Engineer: An isoleucine sits among leucines in a loop of our target, a DUF2147 domain-containing protein from Acinetobacter, with arginines on nearby strands.

The target sequence is: MNKILIFVASAFLASASWANDSIQGTKWKTIDDKTGKPKFLIEIKKVKDNIYNGSIVDVFDLENKLTCKSCNGRLMGKRLQGTTVINSLKLVESGKFKDGKILDPDSGRIYSLEGELVENGKKLKLRGYLGISALGRSQTWLRVN

The starting minibinder, 79 residues long, is: SYADFVKLLKAALNFAYSVEKTGDPSDLDEYVKEAIAHFEKKKGPNSEEAKVLRELHSYVKKDISKVISLAKKYIKKYQ

A model of the two together, with the target as the first chain:
């Protein structure tokens, strides 16, 4: 009877398999830096080795859920759900990403994008910038899955 | 060197082209104000970068074509 308890304890060590697929299939709640409220649900998908895209899969603001009324530029009056907003974000070290682009739906502008997983992968700290990174802005996205 | 300043001026120029299409200078106005604060802190209020950026800023809400022409001039001067 005592031999069975030893093997049960060993089997629980196999639960760490998620560490090998860094952000593939992860979903992230974005936070509006002006209001502190959630705006979008973003899904990350691998498109090549170490290269990721991100697309809007849900819109939390009901007035913009069908078409974007608050957008300017290319996305004004467009459906945001299904829009790819992160392009070619590259994993360069464990939990660190560079060389990406992010489309801001509100302005329609494309920014250079860097990112870092923090808090054991529960948060994605992103920095978008034009020209020089010193004039960039950071947002922290919250993992939902 | 002026390498970071030239990168910033190129970004401002791209913003100014967007303003020509939209008629809305608000994001460019904010960007140039933040750039002024950055260079005033880093190099002082009398630095070349701060002076050029204040000149550009004075036209952002008044004359976007002037912003474009000045940005092109200063990119050429400092690159």
């Amino acid at each position: 009877m005592n031999k069975i308890l030893i093997f049960v304890a060993s089997a629980f060590l196999a639960s760490a398999s998620w560490a090998n697929d860094s952000i593939q299939g992860t979903k992230w709640k974005t936070i509006d830096d002006k209001t502190g409220k959630p705006k979008f649900l973003i899904e990350i998908k691998k498109v090549k080795d170490n290269i990721y895209n991100g697309s809007i899969v849900d819109v939390f603001d009901l007035e913009n859920k069908l078409t974007c009324k608050s957008c300017n530029g290319r996305l004004m009056g467009k459906r945001l759900q299904g829009t790819t907003v992160i392009n070619s974000l590259k994993l360069v070290e464990s939990g660190k990403f560079k060389d990406g682009k992010i489309l801001d739906p509100d302005s329609g502008r494309i920014y250079s994008l860097e990112g870092e997983l923090v808090e054991n992968g529960k948060k994605l700290k992103l920095r978008g910038y034009l020209g020089i990174s010193a004039l960039g802005r950071s947002q922290t996205w919250l993992r939902v899955n | 060197s002026y390498a970071d300043f030239v990168k910033l001026l190129k970004a401002a120029l791209n913003f100014a082209y967007s303003v020509e299409k939209t008629g809305d200078p608000s994001d460019l106005d904010e960007y140039v104000k933040e750039a002024i604060a950055h260079f005033e802190k880093k190099k002082g209020p009398n630095s070349e970068e701060a002076k050029v950026l204040r000149e550009l800023h004075s036209y952002v809400k008044k004359d976007i074509s002037k912003v474009i022409s000045l940005a092109k001039k200063y990119i050429k001067k400092y690159q």

Analyst: That isoleucine is the target's I132. Two binder helices meet it, along with the target's loop residues L130 and L135 and strand residues R109 and R137. Every structure and binding outcome here is computed, not measured.

Engineer: What does E to Y at position 34 do to the strength of the complex?

Analyst: It is predicted to weaken it. The binder's E34, on helix 2, forms a salt bridge with the target's R137, whereas the tyrosine variant cannot be placed reliably. Either lost charge or added bulk could be responsible, and this round cannot separate them. The start remains the running best.

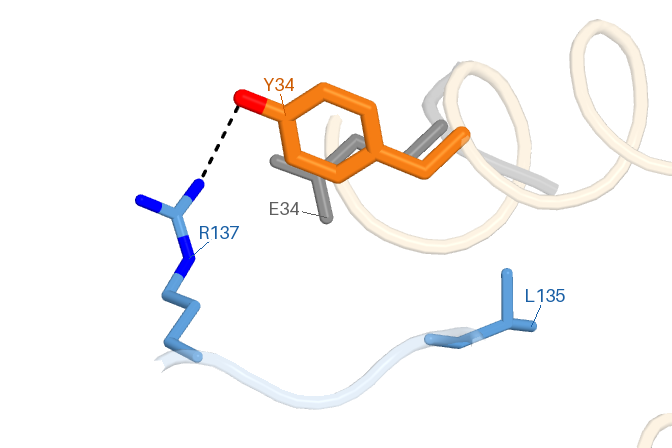
E to Y at position 34 beside target L135 and R137, with the old side chain gray, the new one orange and target residues blue. Here and below, any dashes link polar atoms that lie close in one sampled model; a bond that most other predictions lack is treated as absent in the text.

Engineer: How does H to M at position 38 alter the interaction?

Analyst: The modelled interaction is diminished, so histidine stays. The binder's H38, on helix 2, rests against the target's L135, and with methionine the binding arrangement becomes uncertain. A flexible chain may be a poor substitute for a flat ring here.

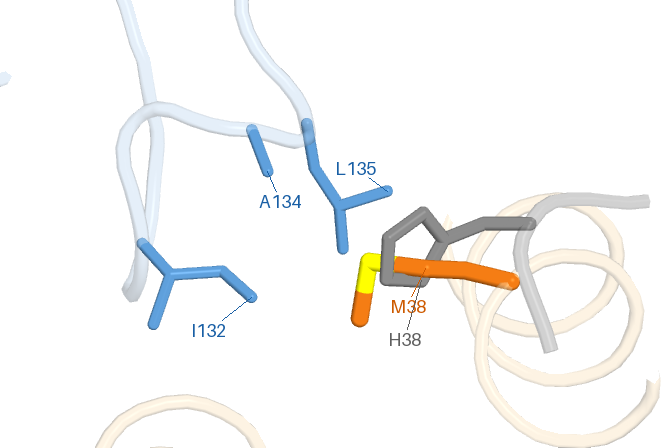
H to M at position 38, with target I132, A134 and L135.

Engineer: Is the binder improved by F to L at position 15?

Analyst: It appears so, with a large predicted gain. On helix 1, both side chains lie against the target's R109 and L130, so the contacts alone do not explain it. Perhaps the smaller leucine fits better between the arginine's carbon stem and the target leucine. This becomes the running best.

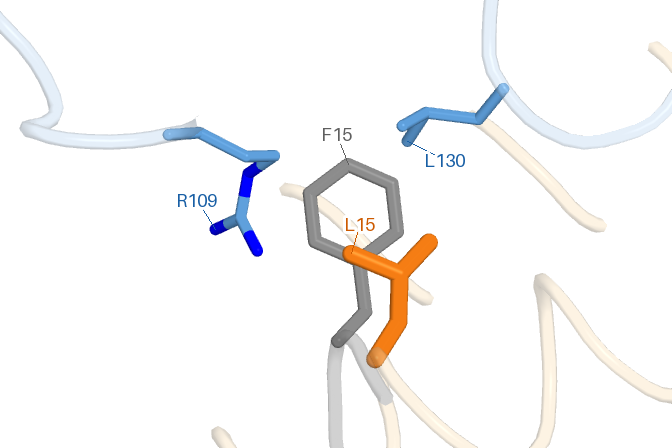
F to L at position 15, with target R109 and L130.

Engineer: What does L to E at position 8 do to the complex?

Analyst: It strengthens it in the prediction, and is carried forward. The binder's L8, on helix 1, touches the target's L135. Glutamate keeps that contact, reaches target G131 and I132, and hydrogen bonds to the I132 backbone. Binder H38 also gains contact with I132, while binder Y31 loses its packing and backbone hydrogen bond with target L130. The loop may suit this rearranged fit better.

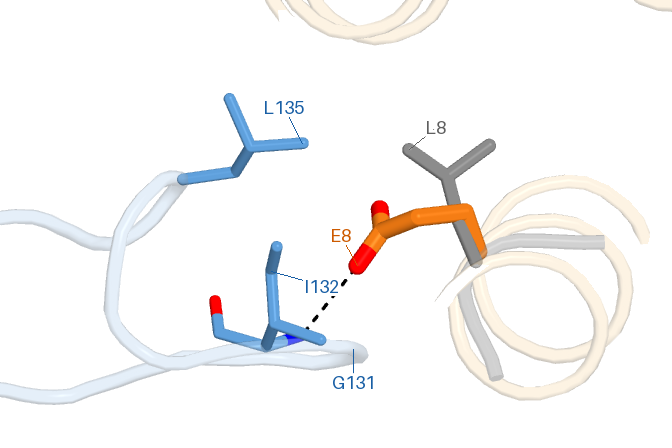
L to E at position 8, with target G131, I132 and L135.

Engineer: Tell me how S to E at position 18 alters the interaction.

Analyst: The computed interaction is enhanced. The binder's S18, on helix 1, hydrogen bonds to the target's R109; glutamate lies along that arginine and forms a salt bridge, and the charge pairing plausibly helps. Elsewhere, binder D27 gains contact with R109, binder Y31 shifts from target L135 to L130, and binder E30 loses a salt bridge to target R137. The running best now carries L15, E8 and E18.

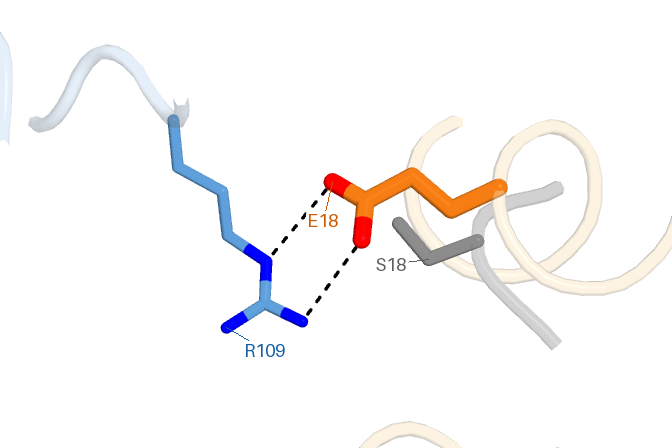
S to E at position 18, with target R109.

Engineer: Does L to K at position 15 improve the binder?

Analyst: It appears not; predicted binding worsens sharply. The binder's L15 nestles against target R109 and L130, but lysine yields no dependable arrangement. A positive charge is probably unwelcome between an arginine and a nonpolar leucine. L15 stays.

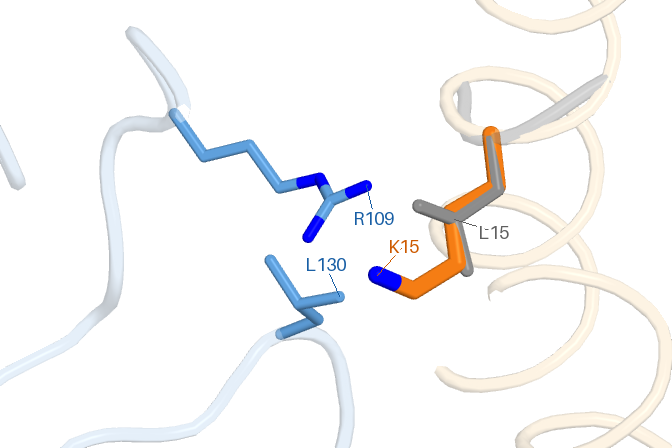
L to K at position 15, laid onto the earlier design's pose, with target R109 and L130.

Engineer: What happens to binding strength with E to V at position 8?

Analyst: Nothing notable is predicted, so E8 stays. Valine touches target I132 and L135, giving up glutamate's G131 contact and backbone hydrogen bond. Among other shifts, binder E30 regains its salt bridge to target R137, and binder Y31 moves its hydrogen bond from the backbone of target G131 to that of L130. These may compensate, and glutamate's hydrogen bond looks replaceable.

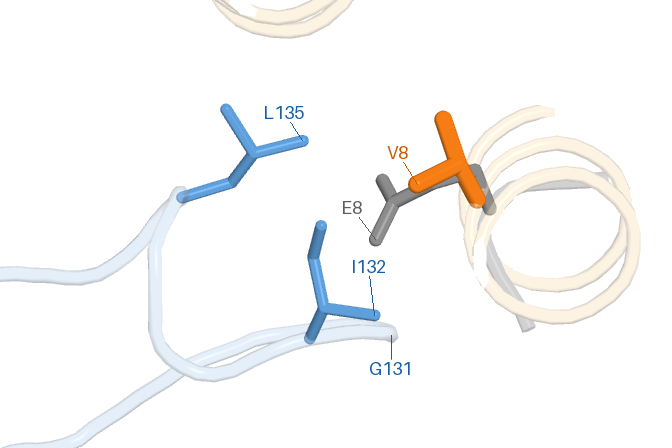
E to V at position 8, with target G131, I132 and L135.

Engineer: How does D to I at position 4 affect the interaction?

Analyst: The predicted interaction is greatly diminished, so D4 stays. Both residues touch the target's I132 from helix 1, and binder E8 even gains contact with it, leaving the drop unexplained. Aspartate might matter for its polarity, or because a negative charge tends to stabilize the beginning of a helix.

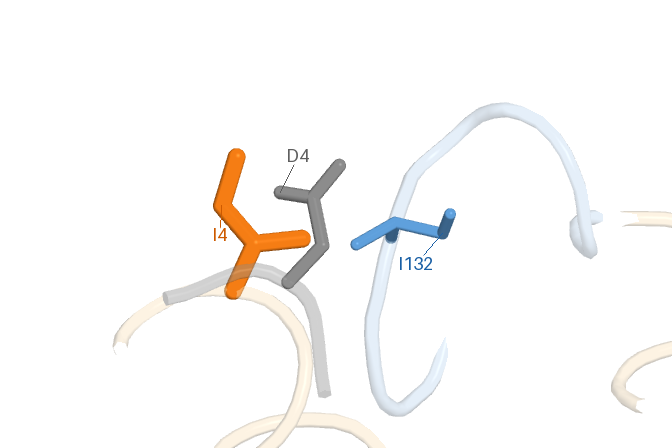
D to I at position 4, with target I132.

Engineer: Is E to A at position 34 an improvement?

Analyst: It appears not; computed binding is about the same, and E34 is retained. Alanine gives up the salt bridge to target R137 and only grazes target L135. That bridge therefore seems dispensable, which points to bulk as tyrosine's earlier problem.

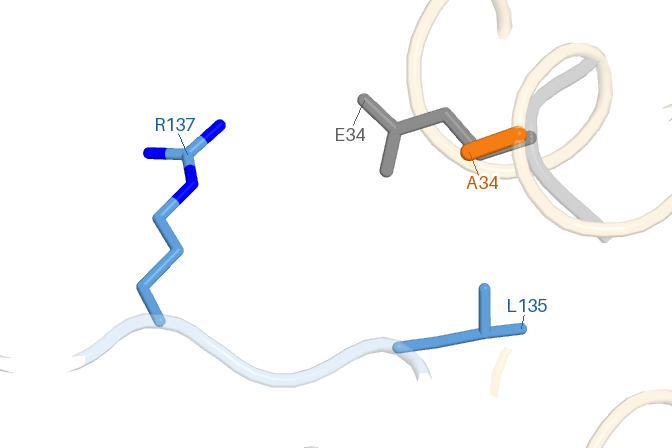
E to A at position 34, with target L135 and R137.

Engineer: What does E to W at position 8 do to the strength of the complex?

Analyst: It is expected to weaken it severely. The binder's E8 fits against target G131 and L135 and bonds to the I132 backbone, while the tryptophan variant has no trustworthy placement. Since valine is tolerated, size is a likelier cause than lost charge. The running best holds.

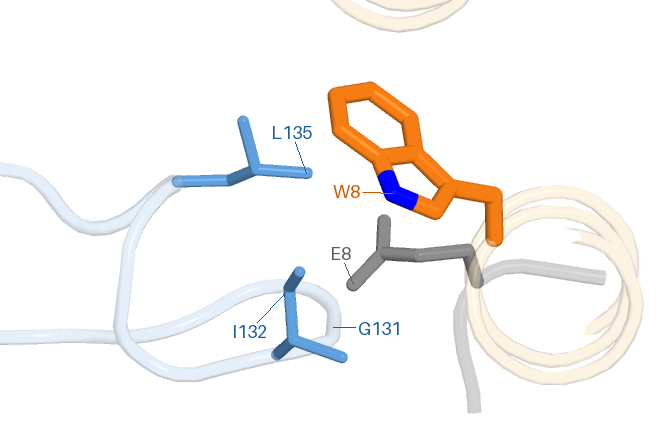
E to W at position 8, with target G131, I132 and L135.

Engineer: How does A to F at position 35 change the interaction?

Analyst: It is much diminished in the model, so alanine stays. The binder's A35, on helix 2, just brushes target L135. Phenylalanine makes fuller contact, and binder E8 gains contact with target I132. Those additions do not explain the loss, though the ring may crowd its neighbors.

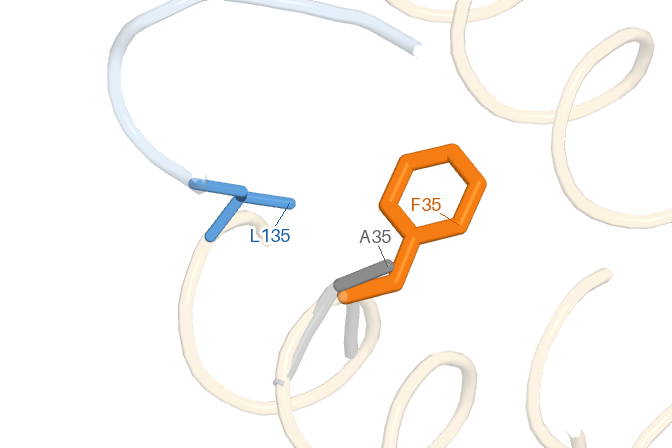
A to F at position 35, with target L135.

Engineer: Is the binder better with D to Y at position 4?

Analyst: It appears not; predicted binding is far worse. The binder's D4 sits against target I132, but with tyrosine the complex cannot be modelled with confidence. As with isoleucine, losing a small charged residue may be the cost. The substitution is dropped.

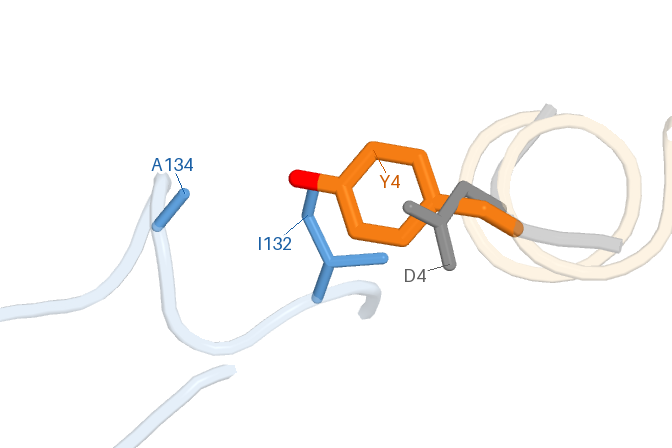
D to Y at position 4, laid onto the earlier design's pose, with target I132 and A134.

Engineer: What does D to W at position 4 do to the complex?

Analyst: It greatly weakens the modelled complex, and D4 remains. In place of aspartate's contact with target I132, there is no reliable arrangement to inspect. A nonpolar neighbor on the target apparently does not guarantee that a larger, greasier side chain will suit it.

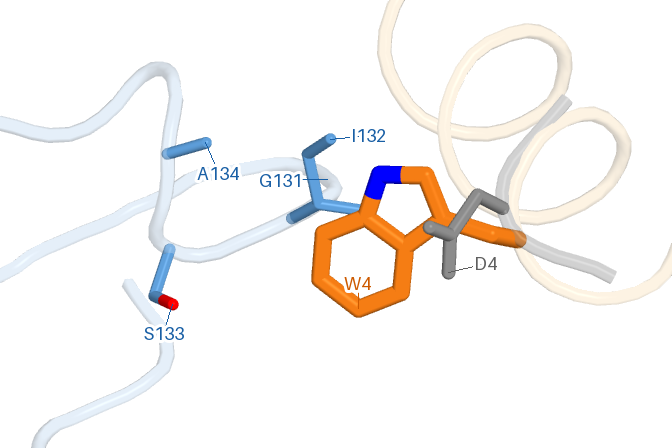
D to W at position 4, laid onto the earlier design's pose, with target G131, I132, S133 and A134.

Engineer: Tell me how E to W at position 18 alters the interaction.

Analyst: The predicted interaction is diminished. Tryptophan lies against target G108 and R109 but cannot make glutamate's salt bridge, and binder Y31 shifts from target L130 to L135. With both serine and tryptophan behind glutamate, negative charge seems useful here. E18 stays.

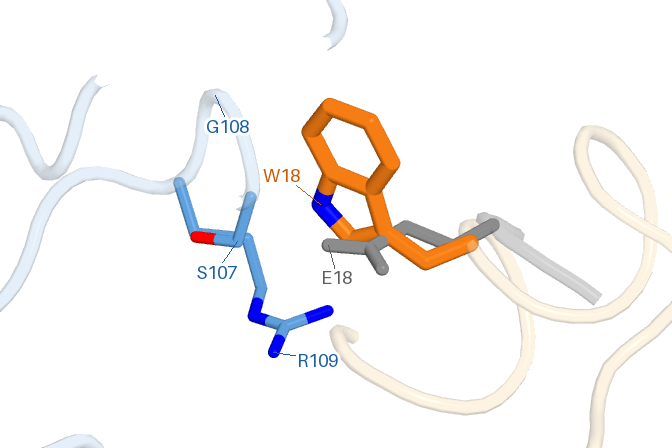
E to W at position 18, with target S107, G108 and R109.

Engineer: Is the binder improved by Y to T at position 31?

Analyst: It appears not; computed binding falls steeply. From helix 2, the binder's Y31 leans on target L130 and hydrogen bonds to the G131 backbone. Threonine, probably too short, keeps no consistent contact with the target. Binder E30 gains a salt bridge to target R137 without making up the difference, so Y31 stays.

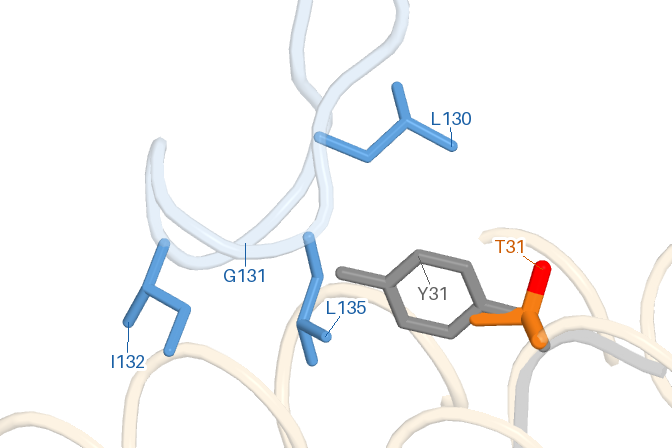
Y to T at position 31, with target L130, G131, I132 and L135.

Engineer: What does H to F at position 38 do to binding strength?

Analyst: Nothing notable in the prediction, so H38 is kept. Phenylalanine preserves histidine's contacts with target I132 and L135 and adds A134. Taken with methionine, this suggests that a flat ring matters more than histidine's polarity.

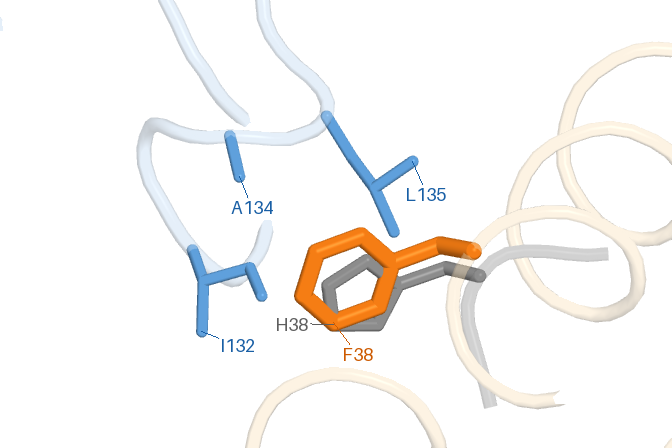
H to F at position 38, with target I132, A134 and L135.

Engineer: Which design is best overall?

Analyst: The one combining F to L at position 15, L to E at position 8 and S to E at position 18. Its predicted binding is far better than the start's, and its interface is modelled with confidence.

Its sequence is: SYADFVKELKAALNLAYEVEKTGDPSDLDEYVKEAIAHFEKKKGPNSEEAKVLRELHSYVKKDISKVISLAKKYIKKYQ

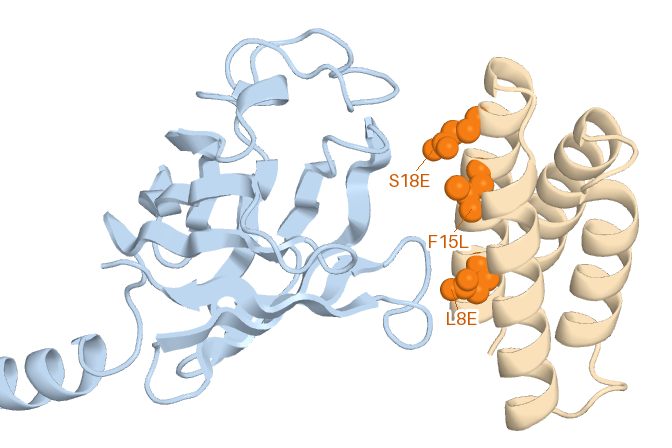
The whole final complex, with the target pale blue, the binder pale orange and side chains that differ from the start as orange spheres.

Engineer: What does this target want from a binder?

Analyst: Around the target's R109 and L130, the predictions favor leucine at binder position 15 and glutamate at 18, which joins binder D27 in pairing with the arginine. Along the target's loop, they favor tyrosine at binder position 31 to reach the backbone, glutamate or valine at 8, aspartate at 4, a small residue at 35, and histidine or phenylalanine at 38. The salt bridge from position 34 appears optional.

They disfavor lysine or phenylalanine at 15, tryptophan at 8 or 18, larger nonpolar or aromatic residues at 4, and bulky rings at 34 or 35, as well as trading the ring at 31 for threonine or the ring at 38 for methionine.